The target is cobalamin adenosyltransferase.

Target sequence: MRATFQKESVSEELALEMLEAAIGKARELGKAFAIAVVDESGVLKSFIRMDGAPLISVQVAIDKAYTAAGYGLPTHRWYELLMEDRPLAMGAHAINRLIVFGGGYPISVGGRIVGGVGVSGGNAEEDMKVAEAALEVLDKSDTSRGDRERAQEHT

Starting minibinder: SEGYSEEELQQQIAQPLYMANQHLSNMIFLLLEDTDDEDIKEEAEELKEEANELYDDIVEKSEDGPSADDLEDWKEQLEELLEEIMELRNQ

Predicted structure:
């Protein structure tokens, strides 16, 4: 019998970089947000309440990240599922910490969910833009691949 | 020990209305994403602006302690928004 297994989790370095990117976007929007990153188990990894972010946004940001990591689905897409599945819609309110509006996204690396990010402090569209900016850190990490391939061709 | 201020208690009472507003904003976002009808888009954009104004009012007044009249007014606006959103979805 196997007693343990391996799993991947968001690193502390990525979790901090995501906060910084999200803060940058929030400042472009001129608003203050609560921004949370959770690991693959939904445990809080990094968090910031920007100065001026509403108190009521703090737990919502954390629960958006938790929902996204736990279900592997952006939180704004839950509404579509609930409209298509009446038994689920009738039972969803009993699911602890479930957030079904925008601002939460899974963190995917190599096709695996390694955590979640959640943002609250604006309307749904603004929360989503800030959370998407955090995810874009992953896209930037891939930009050096083409440069490496060109350099290898000259050696 | 320290108890909650009146302002803090009123902010806690406002939180379910804040959550409802966010849910309605999400419904409007999905409606705008799913429609090509220009009349529906125009009406949904108006509802989006109403939801944004209500959001700002809730957040602003929650910091200062909303009145019972504020809470009732927000409930009425949320009910009206929901009815209008559902009418657009059913077109």
């Amino acid at each position: 019998m196997r007693a343990t297994f391996q799993k991947e989790s968001v690193s502390e370095e990525l979790a901090l970089e995501m906060l910084e990117a999200a803060i940058g976007k929030a400042r472009e929007l001129g608003k203050a947000f609560a921004i949370a990153v959770v690991d693959e188990s939904g445990v809080l990894k990094s968090f910031i309440r920007m100065d001026g972010a509403p108190l009521i946004s703090v737990q919502v940001a954390i629960d958006k990240a938790y929902t996204a990591a736990g279900y592997g689905l952006p939180t704004h897409r839950w509404y579509e599922l609930l409209m298509e599945d009446r038994p689920l819609a009738m039972g969803a309110h009993a699911i602890n910490r479930l957030i079904v509006f925008g601002g939460g996204y899974p963190i995917s690396v190599g096709g695996r969910i390694v955590g979640g990010v959640g943002v609250s402090g604006g309307n749904a569209e603004e929360d989503m833009k800030v959370a998407e900016a955090a995810l874009e850190v992953l896209d930037k990490s891939d930009t050096s691949r083409g440069d490496r391939e060109r350099a290898q061709e000259h050696t | 020990s320290e108890g909650y201020s009146e302002e803090e208690l009123q902010q806690q009472i406002a939180q379910p209305l804040y959550m409802a507003n966010q849910h309605l904003s999400n419904m409007i976002f999905l409606l705008l994403e799913d429609t090509d009808d220009e009349d529906i888009k125009e009406e949904a954009e108006e509802l989006k602006e109403e939801a944004n104004e209500l959001y700002d009012d809730i957040v602003e007044k929650s910091e200062d302690g909303p009145s019972a009249d504020d809470l009732e007014d927000w409930k009425e606006q949320l009910e009206e928004l929901l009815e209008e959103i559902m009418e657009l979805r059913n077109q």

All structures and effects on binding described here are computed predictions rather than measurements.

## Mutant 1

The S25I/M27W variant shows poorer predicted binding than the starting design. In the binder's first helix, Ser25 originally grazes target Asn123 and Ala124, while Met27 rests against target Tyr79. The larger replacements may crowd these sites, but the mutant cannot be placed reliably.

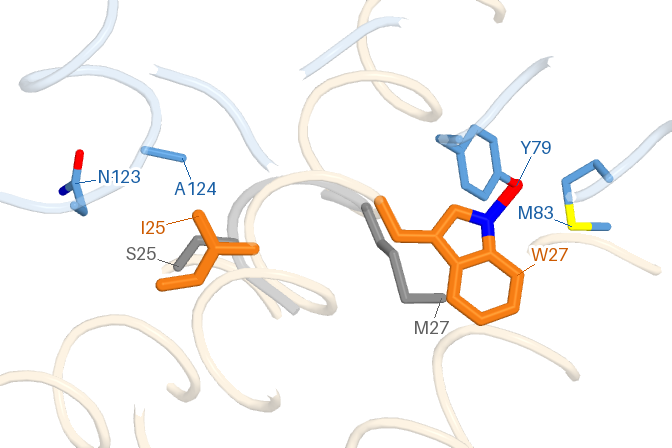
S25I and M27W near target Tyr79, Asn123 and Ala124, with old side chains gray, new ones orange and target residues blue. Each close-up shows one of several predicted models, with close polar atoms joined by dashes; the text follows the consensus of the predictions, so the two can differ.

## Mutant 2

With Q11Y, N26Q and M27F, the binder's modelled hold on the target loosens. Beforehand, binder Gln11 meets target Leu55 and Ile56, Met27 meets target Tyr79, and Asn26 hydrogen-bonds to the target backbone at His76 and Gly102. Glutamine may be too long for those bonds, although no dependable structure emerges to show this.

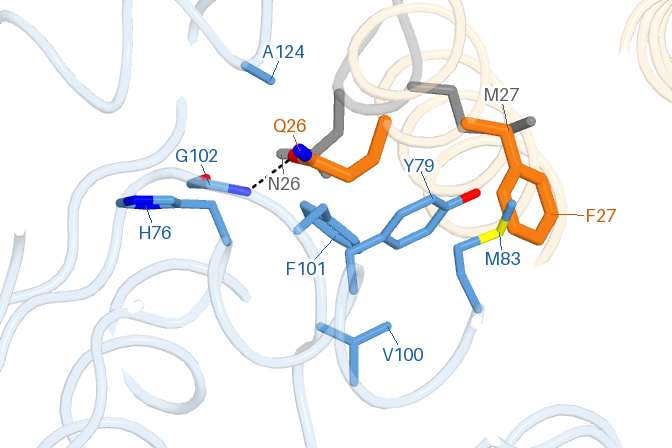
N26Q and M27F near target His76, Tyr79, Phe101 and Gly102.

## Mutant 3

Following Q15L and S62T, the binder is predicted to bind more strongly, and both changes are kept. Binder Gln15 brushes target Ile56 and Val60, whereas Leu15 brushes only the former. In the binder's second helix, Thr62 adds a light contact with target Ile56 that serine lacks. More nonpolar surface around this isoleucine plausibly helps.

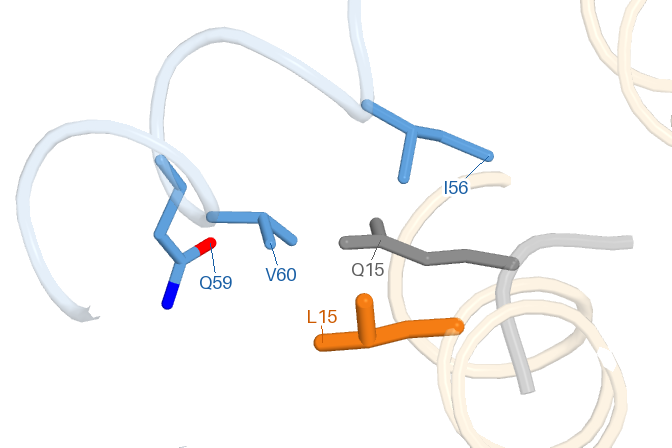
Q15L near target Ile56, Gln59 and Val60.

## Mutant 4

With Q11M and N26L introduced, predicted affinity falls far below that of the best design so far, and the binder's placement becomes uncertain. Methionine replaces a glutamine lying against target Ile56. Leucine is close to asparagine in size, but its side chain cannot hydrogen-bond to the backbone of target His76 and Gly102, a possible cause of the decline.

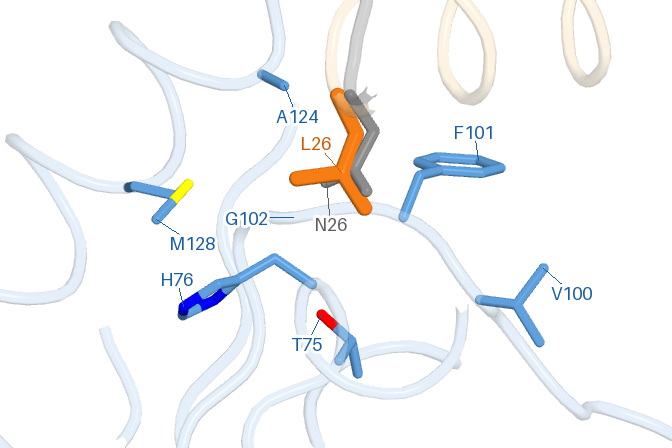
N26L, overlaid on the earlier design's pose, near target His76, Phe101 and Gly102.

## Mutant 5

For M19K and F29Y, predicted affinity is improved, and the pair is carried forward. Binder Lys19 lies against target Phe101 as methionine does, presumably through its hydrocarbon stem. Binder Tyr29 keeps phenylalanine's contact with target Met128 and also reaches target Glu125. A ring with a polar tip may suit this mixed surface.

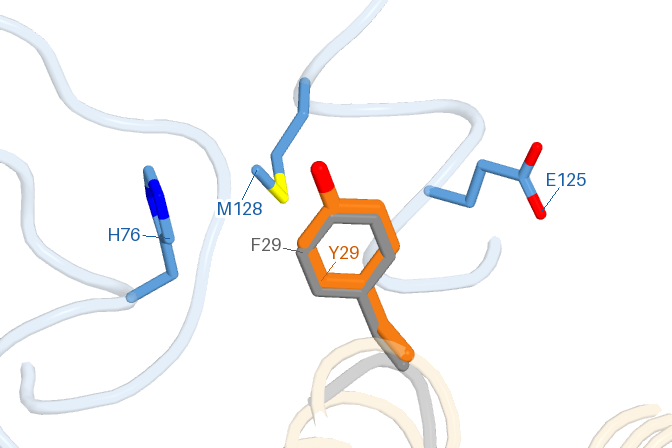
F29Y near target His76, Glu125 and Met128.

## Mutant 6

Against the target, the Y18M/E33D variant is predicted to perform far worse than the best design so far. Binder Tyr18 ordinarily contacts target Ile56 and Val60 and hydrogen-bonds to target Ser57 and Ser120, while binder Glu33 forms a salt bridge with target Arg77. The mutant yields no trustworthy complex; losing the ring and shortening the acid could both contribute.

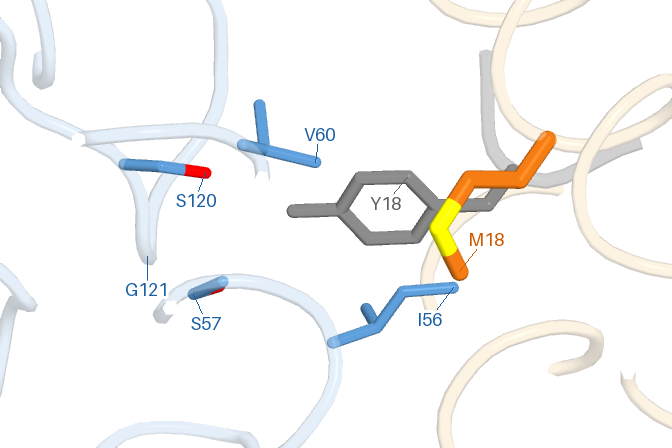
Y18M near target Ile56, Ser57, Val60 and Ser120.

## Mutant 7

The Y18S/N26T variant shows much poorer computed binding, with no settled position on the target. Serine is probably too small to replace the tyrosine ring against target Ile56 and Val60. Threonine, in turn, lacks the amide that binder Asn26 offers to the target backbone.

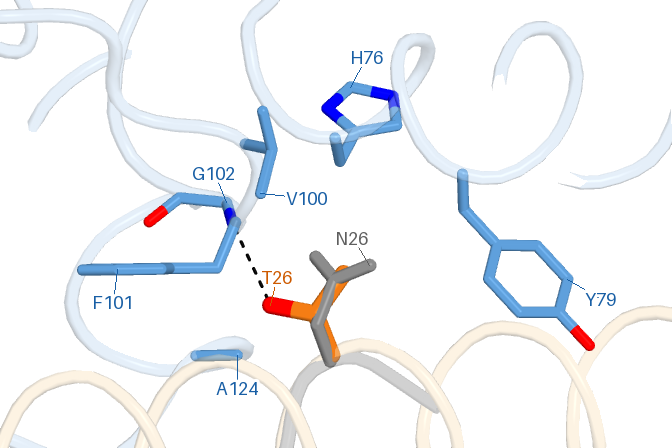
N26T near target His76, Phe101 and Gly102.

## Mutant 8

With Q22T, S25Y and Y55S, the predicted hold loosens sharply. All three original binder residues hydrogen-bond to the target: Gln22 to Gly122 and Asp127, Ser25 to Ala124, and Tyr55 to Gly121. Altering them together may spoil the fit along this stretch, but the resulting geometry is too uncertain to interpret.

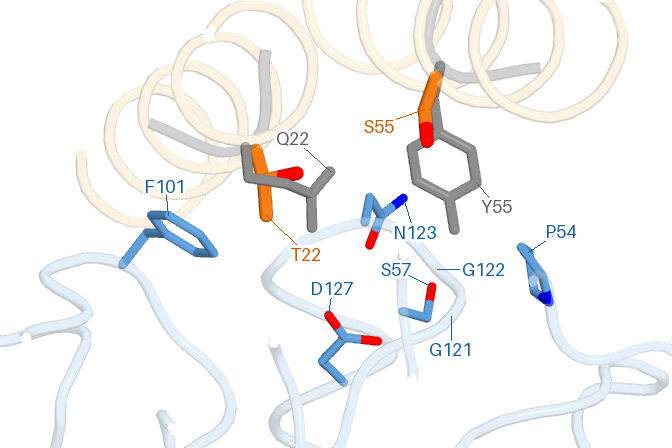
Q22T and Y55S, overlaid on the earlier design's pose, near target Gly121, Gly122 and Asp127.

## Mutant 9

Following H23L and L24A, the binder is expected to bind more strongly, so both changes stay. Binder His23 sits against target Val100 and Phe101, whereas Leu23 only skims these and target Tyr79. Binder position 24 makes no lasting contact before or after. Leucine may suit the nonpolar patch, but the contacts do not clearly explain the gain.

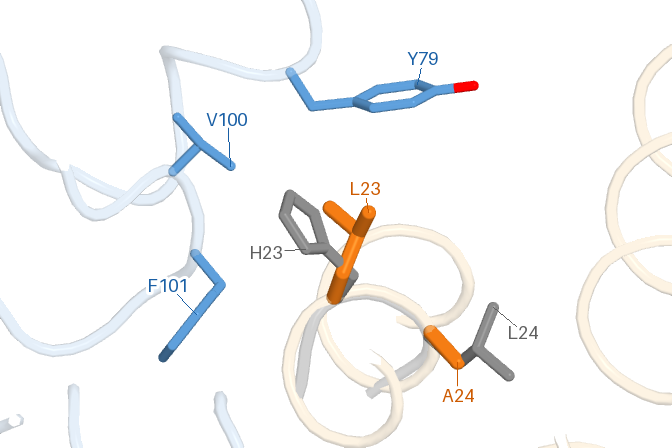
H23L and L24A with target Tyr79, Val100 and Phe101.

## Mutant 10

With Q11E and V59I introduced, computed affinity holds about steady, and neither change is adopted. Binder Glu11 keeps glutamine's contact with target Leu55 and trades packing against target Ile56 for a hydrogen bond to its backbone. Binder Ile59 meets target Pro54 just as valine does, consistent with little net effect.

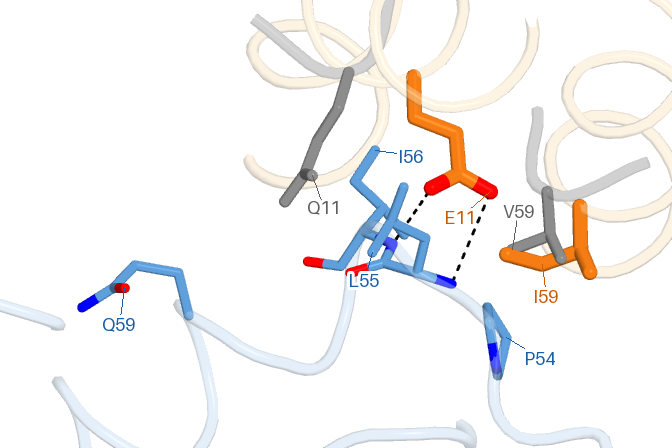
Q11E and V59I near target Pro54, Leu55 and Ile56.

## Mutant 11

For A14K and Y29E, predicted affinity is severely compromised. Binder position 14 still only grazes target Ile56, but Glu29 loses the ring's contacts with target Glu125 and Met128, perhaps partly through charge repulsion. The binder shifts: its Lys19 reaches target His93 and Ile95, while its Tyr18 loses hydrogen bonds to target Ser57 and Ser120, and its Gln22 the bond to target Gly122.

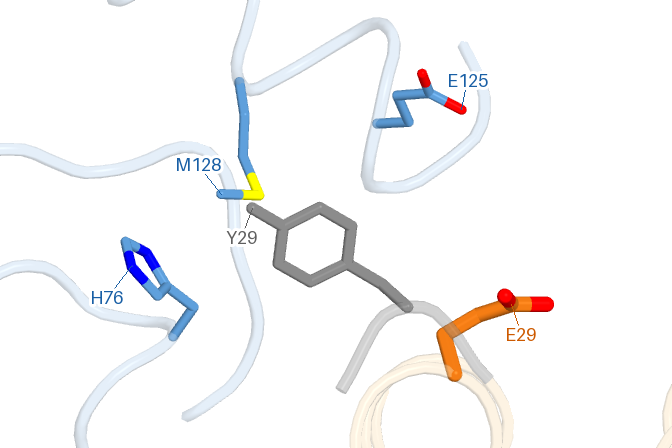
Y29E near target His76, Glu125 and Met128.

## Mutant 12

The L30I/E33Y variant is modelled as performing far worse than the best design so far. Binder Ile30 retains leucine's contact with target Tyr79, but Tyr33 gives up the salt bridge to target Arg77 and finds no stable partner. The lost charge pair is a plausible cause, though a β-branched isoleucine may also suit the helix less well.

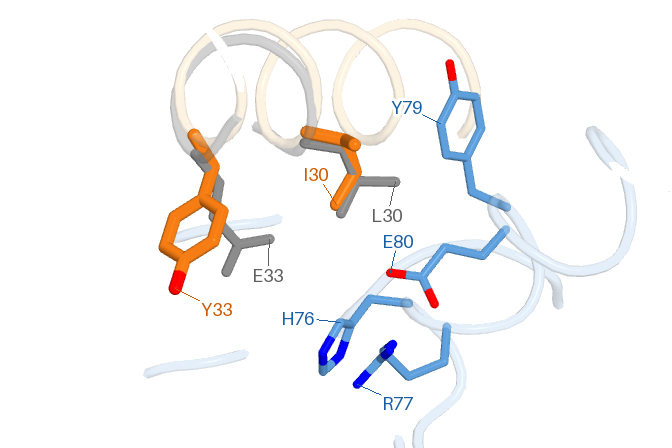
L30I and E33Y near target Arg77, Tyr79 and Glu80.

## Mutant 13

The N52D/Y55N/V59S variant shows better predicted binding and becomes the best design so far. In the binder's second helix, Asp52 keeps the hydrogen bond to target Asn123 and adds packing there. Binder Asn55 only brushes target Gly121 and Gly122, where tyrosine packs and hydrogen-bonds, and Ser59 preserves the contact with target Pro54.

The smaller side chains may let the binder settle differently: its Glu63 gains a salt bridge with target Arg49, and its Thr62 presses against target Ile56. Binder Tyr18 now packs against target Ser57 instead of hydrogen-bonding to it, while binder Gln22 and Asn26 lose bonds to target Asp127 and His76, respectively.

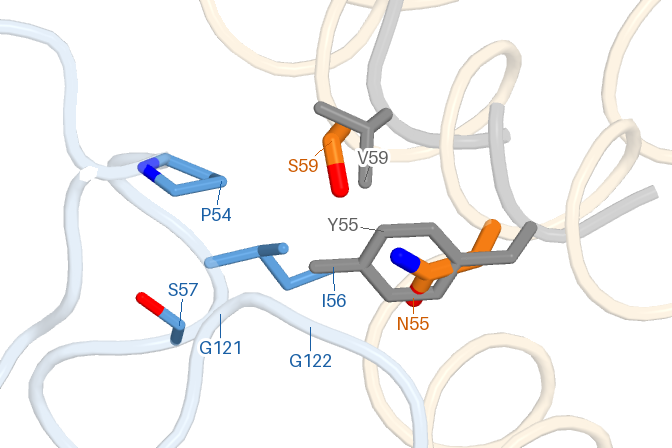
Y55N and V59S near target Pro54, Gly121 and Gly122.

## Mutant 14

With N26D and M27A, the modelled hold loosens greatly, leaving no reliable bound arrangement. Binder Asn26 nestles against target His76 and Phe101 and bonds to the backbone of target Gly102; aspartate has a similar shape but brings a charge and lacks the amide donor. Alanine probably also forfeits methionine's contact with target Tyr79.

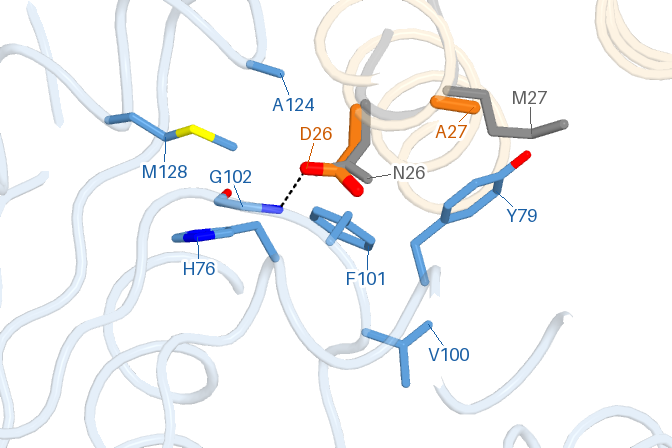
N26D and M27A near target His76, Tyr79, Phe101 and Gly102.

## Mutant 15

Following K19N and S25Y, the binder is predicted to bind much more weakly. Binder Asn19 still meets target Phe101. Binder Tyr25 exchanges serine's bond to the backbone of target Ala124 for bonds to target Asn123 and Glu125, and lies against all three. Elsewhere, binder Gln22 gains a bond to target Ala124, and binder Tyr18 loses its packing against target Ser57. These seemingly richer contacts do not explain the drop.

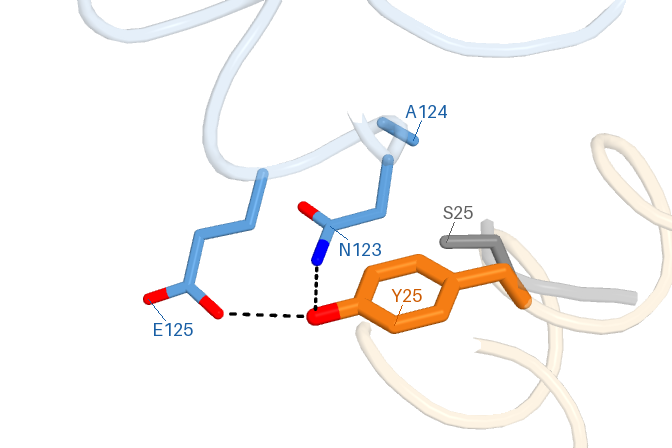
S25Y near target Asn123, Ala124 and Glu125.

## Mutant 16

With Q22N and D34K introduced, predicted affinity rises, and both changes are retained. Binder Lys34 forms a salt bridge with target Glu80, whereas aspartate has no steady partner. Binder Asn22 stays against target Phe101 but loses the backbone bond to target Gly122, and binder Tyr18 loses its bond to target Ser120. The new charge pair may outweigh these losses.

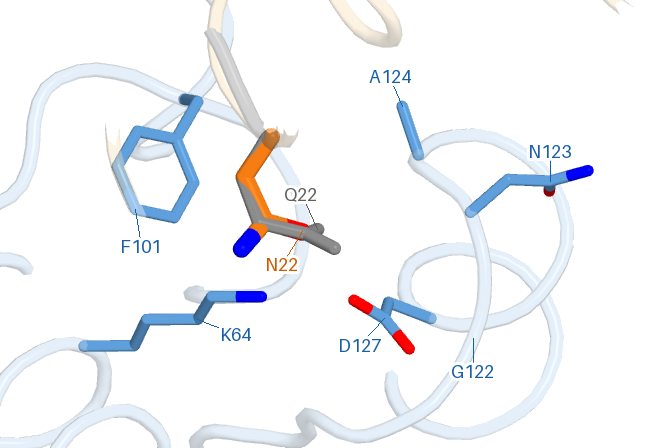
Q22N near target Phe101, Gly122 and Asp127.

## The resulting design

Mutant 16 is the best design overall, with far better predicted binding than the start. It carries Q15L, M19K, Q22N, H23L, L24A, F29Y, D34K, N52D, Y55N, V59S and S62T.

Final sequence: SEGYSEEELQQQIALPLYKANNLASNMIYLLLEKTDDEDIKEEAEELKEEADELNDDISEKTEDGPSADDLEDWKEQLEELLEEIMELRNQ

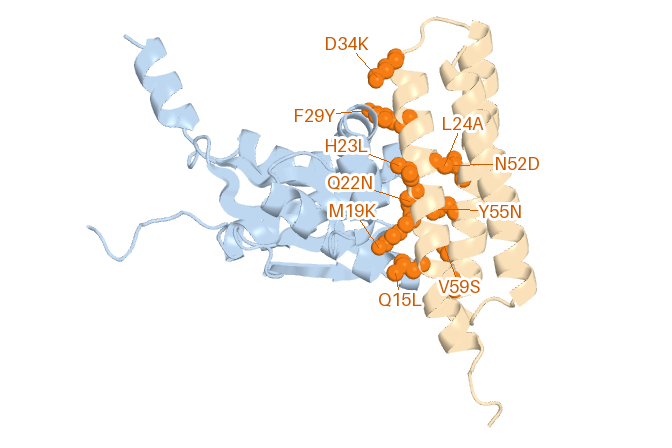
The final complex, with the target pale blue, the binder pale orange and side chains that differ from the start as orange spheres.

Because every mutant combines changes, preferences at single positions remain inferences. On the binder's first helix, the predictions favor tyrosines at 18, against target Ile56 and Val60, and at 29, against target Glu125 and Met128. Between them, they favor the compact, polar Ser25 and Asn26, which bond to the target backbone at Ala124 and Gly102. Binder positions 15, 19, 27 and 30 supply hydrocarbon surface to target Ile56, Phe101 and Tyr79.

On the second helix, modest polar side chains at 52, 55, 59 and 62 are favored as a set. Complementary charges complete the interface, with binder Lys34, Lys48 and Glu63 facing target Glu80, Glu125 and Arg49, respectively. The predictions argue against replacing binder Tyr18, Asn26, Met27 or Glu33, enlarging Ser25, or placing an acid at position 29, since every mutant that does so fares worse.